# Side-chain edits in a nanobody against a lysozyme inhibitor domain

The starting design is a 114-residue nanobody (VHH) that sets all three of its CDR loops against a C-type lysozyme inhibitor domain-containing protein from Burkholderiales. Every structure here is computed rather than measured, as is every gain or loss in binding.

Target sequence: MAWVGAALWASQVHAATQMVTLSCAVAYMPERSTWVREVQIDWDRKTIRAVRIDGLAPYSYSVNPQGLSTAIDNERIQLDLNQAQWSSDFRGLASGRGRCDVVAPS

Starting nanobody: QVQLVESGGGLVQVGGSLRLSCVVSGSKSPALVMGWYRQAPGKRREMVADINILGYETYAGSVKGRFTISRDNAKKTSYLQMNNVKPEDTGVYYCRLLTRYDYWGQGTQVTVSS

Modelled complex:
Amino acid sequence: MAWVGAALWASQVHAATQMVTLSCAVAYMPERSTWVREVQIDWDRKTIRAVRIDGLAPYSYSVNPQGLSTAIDNERIQLDLNQAQWSSDFRGLASGRGRCDVVAPS
Amino acid sequence: QVQLVESGGGLVQVGGSLRLSCVVSGSKSPALVMGWYRQAPGKRREMVADINILGYETYAGSVKGRFTISRDNAKKTSYLQMNNVKPEDTGVYYCRLLTRYDYWGQGTQVTVSS
Repeated sequence: MAWVGAALWASQVHAATQMVTLSCAVAYMPERSTWVREVQIDWDRKTIRAVRIDGLAPYSYSVNPQGLSTAIDNERIQLDLNQAQWSSDFRGLASGRGRCDVVAPS
Repeated sequence: QVQLVESGGGLVQVGGSLRLSCVVSGSKSPALVMGWYRQAPGKRREMVADINILGYETYAGSVKGRFTISRDNAKKTSYLQMNNVKPEDTGVYYCRLLTRYDYWGQGTQVTVSS
């Protein structure tokens, strides 16, 4: 039974990631509504390992020096992590613009 | 109330090294971006280096390869390691935080002597 415990321990130790949570206040046009959007990023100080938007895993994401591009449902999202900005598009029907802050770890 | 305290400025000889620190107090969360700007007398304030919460670094062309920015999120501190300094690096160095708001420190003087 030591094999099972050692395997689980080793994988979790080596996969020690930091979680960064962003809270973005996003104004949507043309409806003129404001929503708080949550972005959770797990990274291991080199590579982003997972992204969640409002608790949901997107189909895909990509990373560049400026930030993170992803899509979930009908919304394409660009996060500029150097300007603290959210921009998004609901397939031409609505657009979102906002600013993001890091949420303090509880 | 968010406060930024720079330290490590001073006199350094051409070709020498200096390390600046910026400690953030009064905030419960780390900033999305921490950065350093500088201003020489009679010149505009210019970006020197930025580092975001994921560790991505951006440098002004004039300092790339000589300066290194880093951050310690647990200590809410950013560092600017200045190597091989040149006379044109003389100026007041300001710590910058970018959250939903833009915060600036009071500045620390760096003087490069020949």

Numbering is sequential along each chain and follows no antibody scheme. CDR1 lies over the target's Val102 and Ala84, CDR2 meets its Asn82 and a hydrophobic patch around Trp43, and CDR3 reaches its Ser23 and Asp101. Each mutant is made from the best design so far, the incumbent, and compared with it.

## Contacts across the three loops

L54I alters the binder's Leu54, which rests in CDR2 against the target's Ile41, Trp43, Ile48 and Leu81. Under this edit, the interface is predicted to become weaker. The mutant cannot be placed reliably, so its contacts are unknown. Isoleucine is just as hydrophobic but branches nearer the backbone, which may fit this patch poorly.

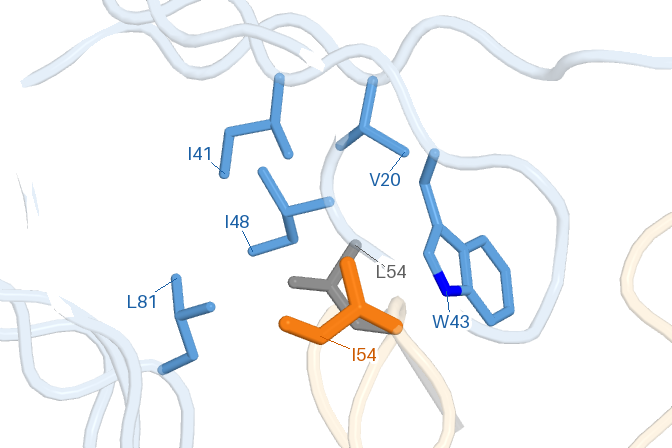
L54I beside target Ile41, Trp43, Ile48 and Leu81, with the old side chain gray, the new one orange and target residues blue. Throughout, dashed lines are the polar contacts of just the one model drawn; the text goes by what most predictions agree on, which may be fewer bonds.

V33F enlarges the binder's Val33, a CDR1 residue touching the target's Asn82. The computed verdict is destabilizing for binding. No dependable arrangement of the complex emerges; a phenyl ring may be too bulky beside this polar loop residue.

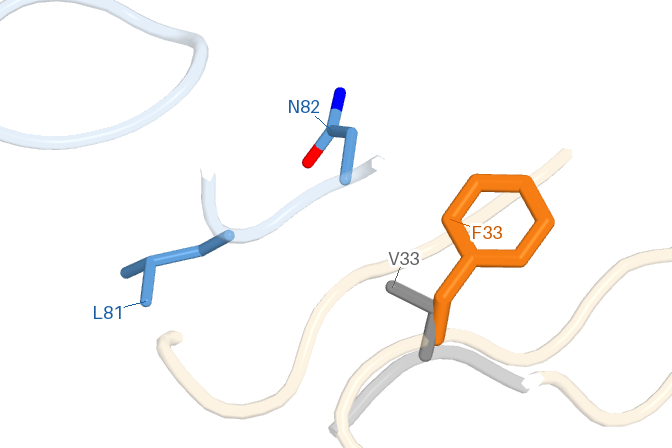
V33F beside target Leu81 and Asn82.

L32M and R100S come together. In CDR1, the binder's Leu32 contacts target Leu81, Ala84 and Val102. In CDR3, its Arg100 forms a salt bridge with target Asp101 and a hydrogen bond to the backbone of Ser23. Predicted binding goes down sharply, and the binding geometry is uncertain. Serine has neither arginine's charge nor its reach, but this pair cannot show which edit is responsible.

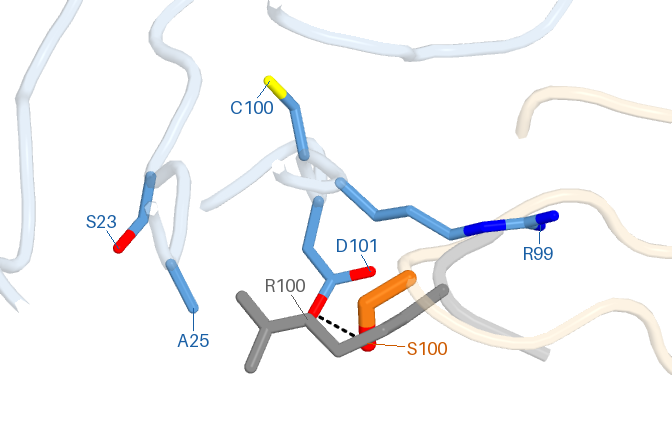
R100S beside target Ser23, Ala25 and Asp101.

N52D puts a charge on the binder's Asn52, which in CDR2 touches target Leu81 and hydrogen-bonds to Asn82. The calculation suggests that it greatly impairs binding. The mutant has no trustworthy placement. Aspartate keeps the shape of asparagine, so the likely cost is a lost hydrogen-bond donor or a charge partly buried beside Leu81.

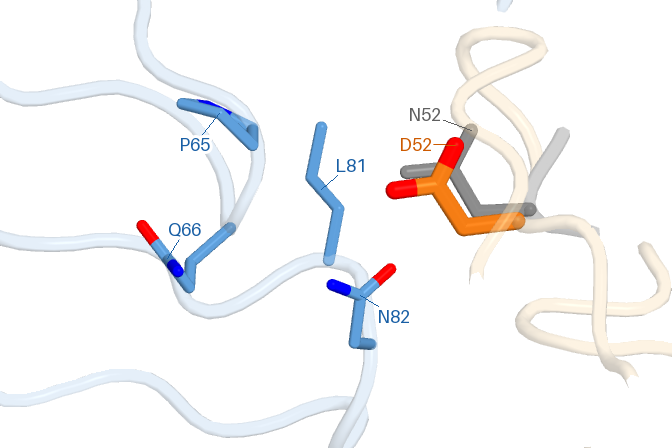
N52D, laid onto the earlier design's pose, beside target Leu81 and Asn82.

S29L and P30W change neighbors in CDR1. The binder's Ser29 hydrogen-bonds to the backbone of target Val102 and touches Ala104, while its Pro30 leans on Val102. These edits strongly weaken modelled binding, leaving the orientation unresolved. A lost hydroxyl, added bulk or the loss of proline's rigidity could each contribute.

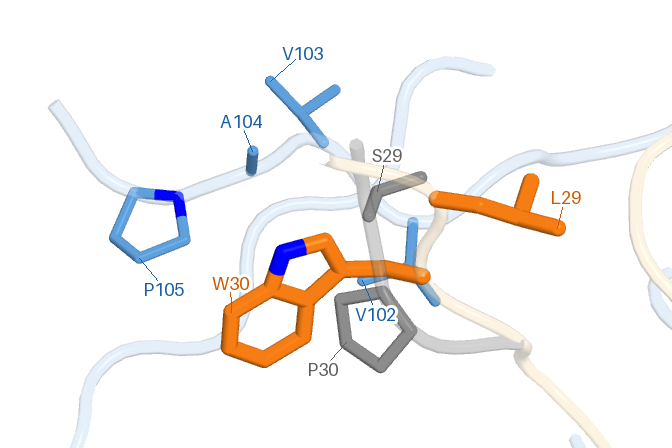
S29L and P30W beside target Val102, Val103 and Ala104.

The next mutant carries only L32M, at the leucine that meets target Leu81, Ala84 and Val102. With it in place, the binder is predicted to fall far short of the incumbent, and no firm placement is found. Methionine is longer and more flexible, and may fill the space less snugly. Since this edit suffices for a large loss, the earlier pair says little about R100S.

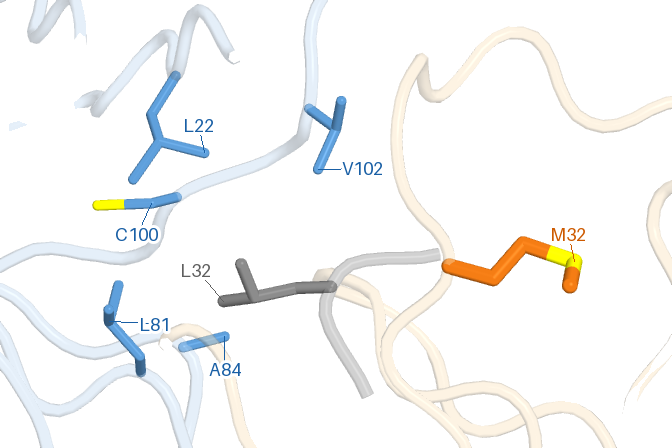
L32M, laid onto the earlier design's pose, beside target Leu81, Ala84 and Val102.

## The surface around target Asn82 and Ala84

T58N replaces the binder's Thr58, a CDR2 residue that only grazes target Asn82. Under this edit, the interface is expected to become stronger, and the mutant becomes the incumbent. Asn58 is just as peripheral, so its own contacts do not explain the gain. Elsewhere, the binder's Thr99 gains a hydrogen bond to target Asp101 and its Arg100 pairs backbones with target Cys100, while its Leu54 loses touch with Ile41. The effect may be indirect.

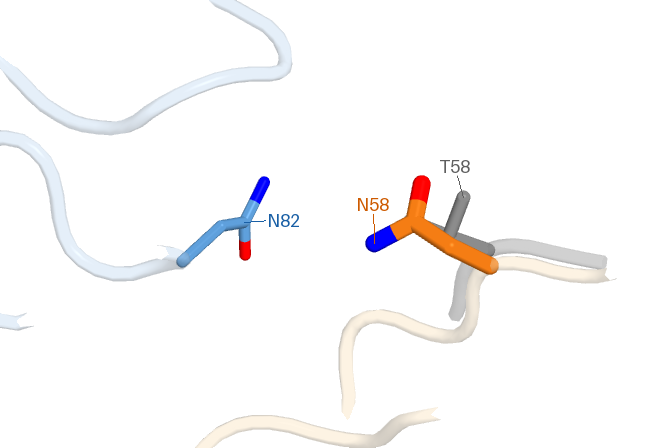
T58N beside target Asn82.

V33I and I53L alter the binder's Val33, next to target Asn82, and its Ile53, which in CDR2 lies against target Val20 and Val102. The pair is computed to be strongly destabilizing for binding. Its contacts cannot be assigned. Both edits are conservative, which suggests a close steric fit at one or both positions.

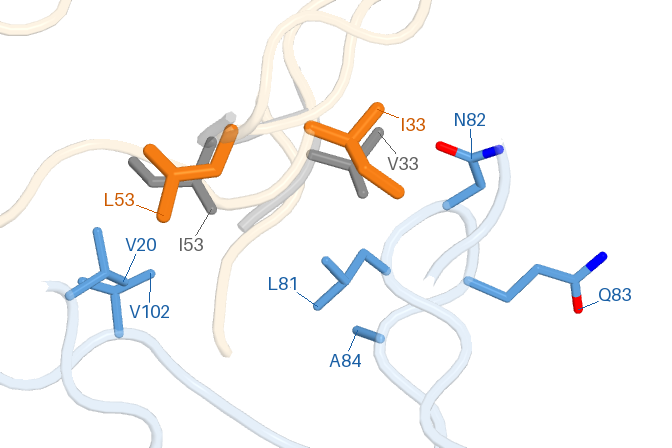
V33I and I53L beside target Val20, Asn82 and Val102.

L32R changes the binder's Leu32, which in the incumbent touches target Leu22, Ala84 and Val102. Predicted binding drops steeply, with no well-defined complex. A long, charged side chain is presumably costly to bury among these nonpolar residues.

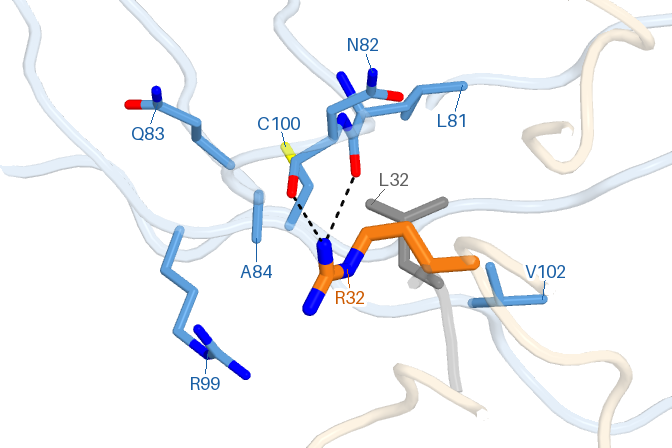
L32R beside target Leu81, Ala84 and Val102.

L32H puts an imidazole ring in place of the same leucine, amid the same nonpolar contacts. This edit is expected to impair binding severely. The placement is again uncertain, and a flat, polar ring probably reproduces neither leucine's shape nor its hydrophobicity.

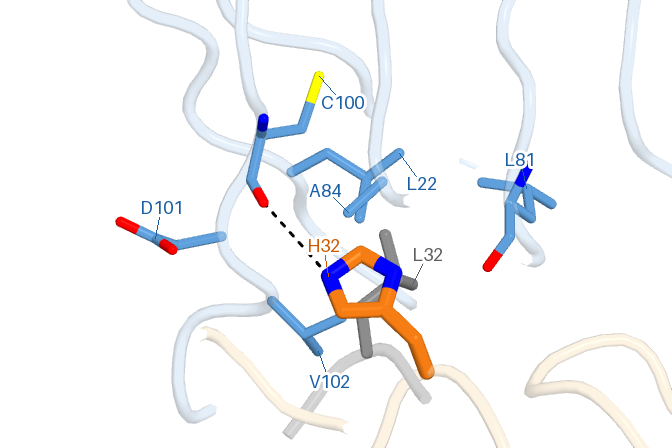
L32H beside target Leu22, Ala84 and Val102.

A31M and N52R lengthen the binder's Ala31, which only skims target Val102 from CDR1, and its Asn52, which meets target Leu81 and Asn82. Together they greatly weaken predicted binding, and the mutant settles into no clear position. Arginine may overrun the space of a short amide, though methionine could share the blame.

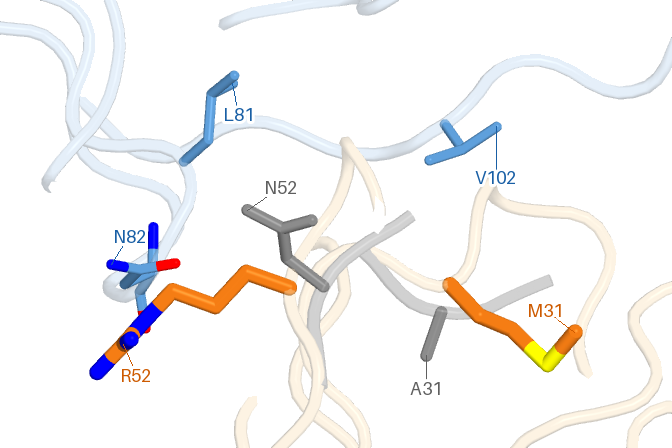
A31M and N52R, laid onto the earlier design's pose, beside target Leu81, Asn82 and Val102.

N52Y replaces the same asparagine, the hydrogen-bond partner of target Asn82, with an aromatic residue. With it in place, the modelled binder underperforms the incumbent by a wide margin. Its contacts are undetermined. As with aspartate, the amide is gone, suggesting that this site depends on that compact hydrogen-bonding group.

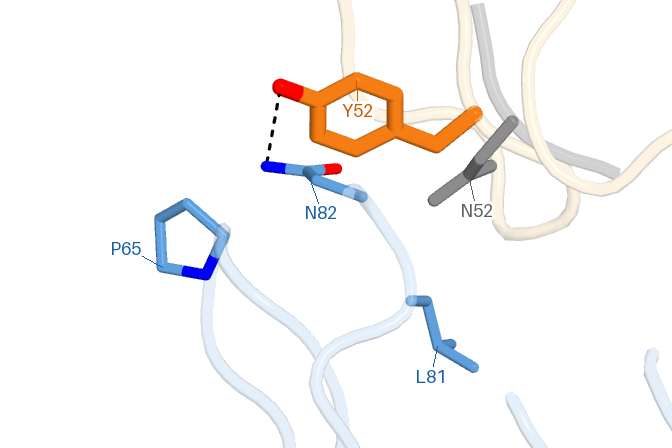
N52Y beside target Pro65, Leu81 and Asn82.

## The Trp43 patch and the interface rim

L54F and Y56F both fall in CDR2. The binder's Leu54 now touches target Trp43, Ile48 and Leu81, while its Tyr56 only brushes Val63, Asn64, Pro65 and Asn82. Under these edits, the interface is predicted to become stronger, and both pass into the incumbent alongside T58N.

Phe54 keeps the leucine's partners and adds target Val20, Ile41 and Pro65, while Phe56 settles against Pro65, Gln66 and Asn82. The binder's Asn52 gains a hydrogen bond to the Pro65 backbone, and its Asp102 a salt bridge with target Arg99. Its Pro30 and Asn52 lose contact with target Val102 and Leu81, respectively. Fuller coverage of the hydrophobic surface is a plausible cause, although neither edit is tested alone. Like leucine, and unlike isoleucine, phenylalanine is unbranched at the β-carbon, which may suit position 54.

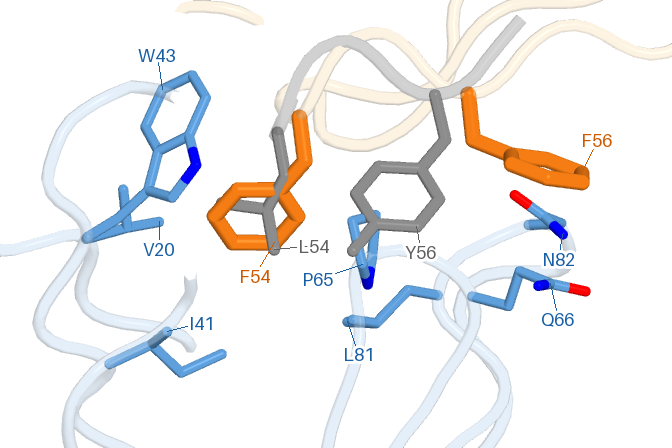
L54F and Y56F beside target Val20, Ile41, Trp43, Pro65, Gln66 and Asn82.

D50E and L98Y change the binder's Asp50, a CDR2 residue in marginal contact with target Asn82, and its Leu98, which in CDR3 rests on target Gln83 and Ala84. The computed verdict is destabilizing for binding. Glu50 hydrogen-bonds to Gln83, and Tyr98 keeps Gln83 but loses Ala84. The new bond may not repay the lost nonpolar contact, but the two effects are not separated.

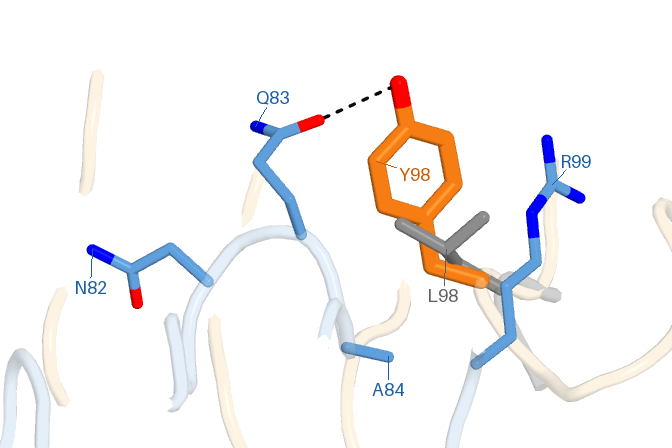
L98Y beside target Gln83 and Ala84.

A31I and D102Y alter the binder's Ala31, at the fringe of target Val102, and its Asp102, the CDR3 residue salt-bridged to target Arg99. Predicted binding goes down. Ile31 finds no lasting partner, while Tyr102 lies against Arg99 and hydrogen-bonds to it without the charge pairing. The binder's Pro30, Asp50 and Asn52 gain contacts, but its Ser29 and Ile53 pack less against target Val102, and Asn52 loses its bond to Pro65. Either the missing salt bridge or these shifts could account for the loss.

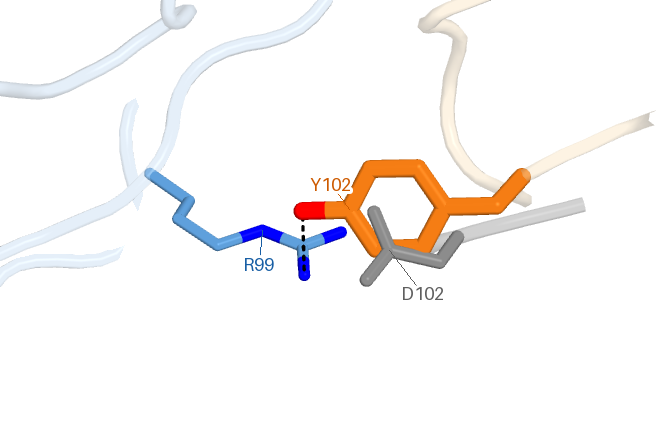
D102Y beside target Arg99.

## Along the target strand from Arg99 to Val102

S29E and N52T replace two hydrogen-bonding residues. The binder's Ser29 now bonds to the backbone of target Val102 and Ala104, and its Asn52 to target Asn82 and the Pro65 backbone. The pair is expected to impair binding heavily, and the complex is poorly defined. Glutamate cannot donate a hydrogen bond as serine does, and threonine lacks asparagine's amide; either could matter.

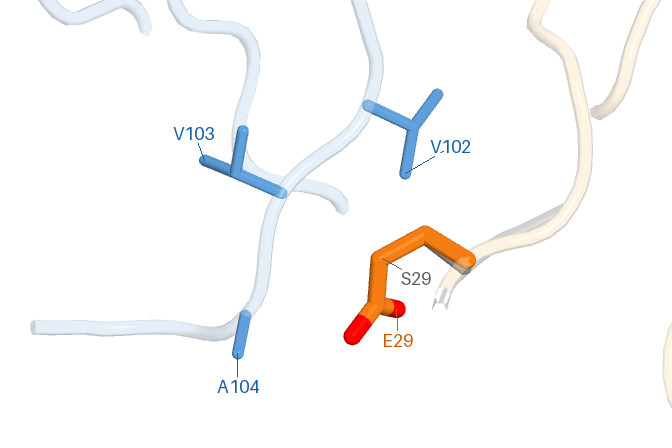
S29E beside target Val102, Val103 and Ala104.

L32G removes the binder side chain that contacts target Leu22, Ala84 and Val102. This greatly weakens computed binding and yields no credible placement. Glycine probably leaves a cavity and loosens the loop. Taken with methionine, arginine and histidine, it suggests that the site needs leucine's shape as well as its nonpolar character.

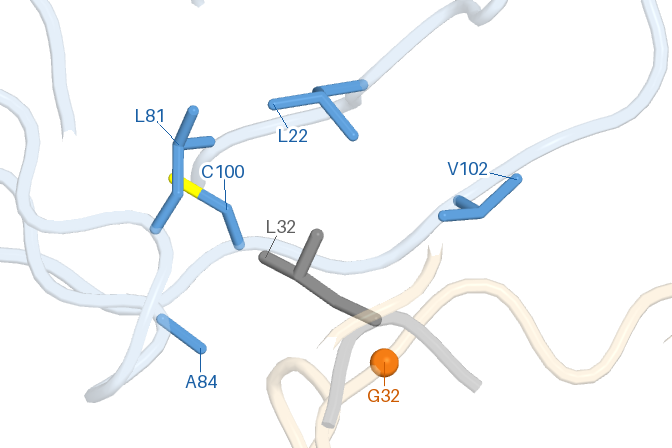
L32G, laid onto the earlier design's pose, beside target Leu22, Ala84 and Val102.

T99G trims the binder's Thr99, a CDR3 residue that touches target Asp101 and hydrogen-bonds through its backbone to target Arg99. With it in place, the binder is predicted to outbind the incumbent, and the edit is kept. Gly99 retains the backbone bond but gives up Asp101. The binder's Leu32 trades target Leu22 for Cys100, its Asp50 and Asn52 gain contacts with Asn82, and its Arg100 loses the salt bridge to Asp101. Glycine may let the loops settle more comfortably, though the contacts alone do not establish why it helps.

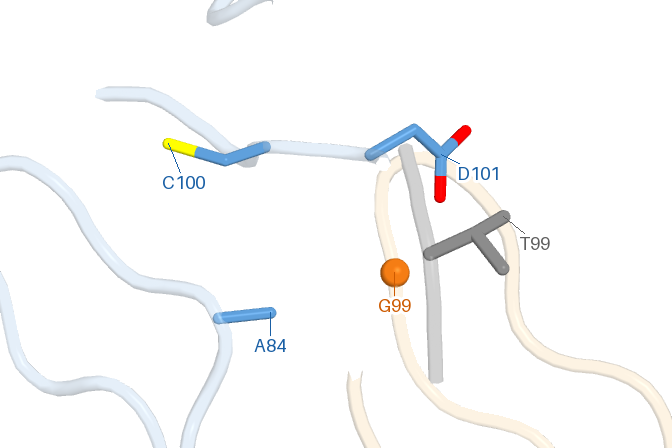
T99G beside target Ala84, Cys100 and Asp101.

## The overall interface

The best design carries L54F, Y56F, T58N and T99G. It is predicted to bind far better than the starting design, and its interface is modelled with confidence.

Final nanobody: QVQLVESGGGLVQVGGSLRLSCVVSGSKSPALVMGWYRQAPGKRREMVADINIFGFENYAGSVKGRFTISRDNAKKTSYLQMNNVKPEDTGVYYCRLLGRYDYWGQGTQVTVSS

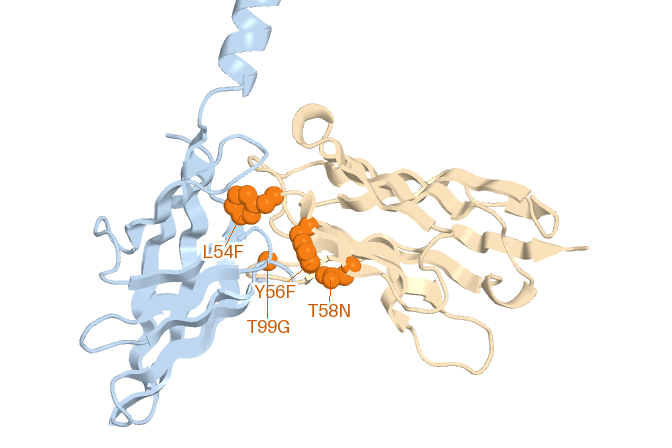
The whole final complex, with the target pale blue, the binder pale orange and the side chains that differ from the start as orange spheres.

The predictions favor a binder that covers the target's nonpolar surfaces with closely fitting side chains. In CDR2, this means phenylalanines at 54 and 56, favored as a pair, over the Trp43 patch and Pro65, with Ile53 against target Val20 and Val102. In CDR1, it means leucine at 32, against target Ala84, Cys100 and Val102, and a small hydrophobic residue at 33.

Among polar contacts, they favor asparagine at binder position 52, bonding to target Asn82 and the Pro65 backbone, and asparagine at 58 for reasons that remain unclear. In CDR3 they favor glycine at 99, whose backbone bonds to the target strand along with that of the binder's Arg100. The best design also retains Ser29 against the target backbone, Asp50 against Asn82, Leu98 against Gln83 and Asp102 opposite target Arg99, though these and Arg100 are changed only in combination with other edits.

The predictions disfavor isoleucine at binder position 54, phenylalanine at 33, charge or bulk at 52, and every replacement tried for Leu32. Even chemically conservative edits carry a predicted cost when they alter the shape or hydrogen bonding of these positions.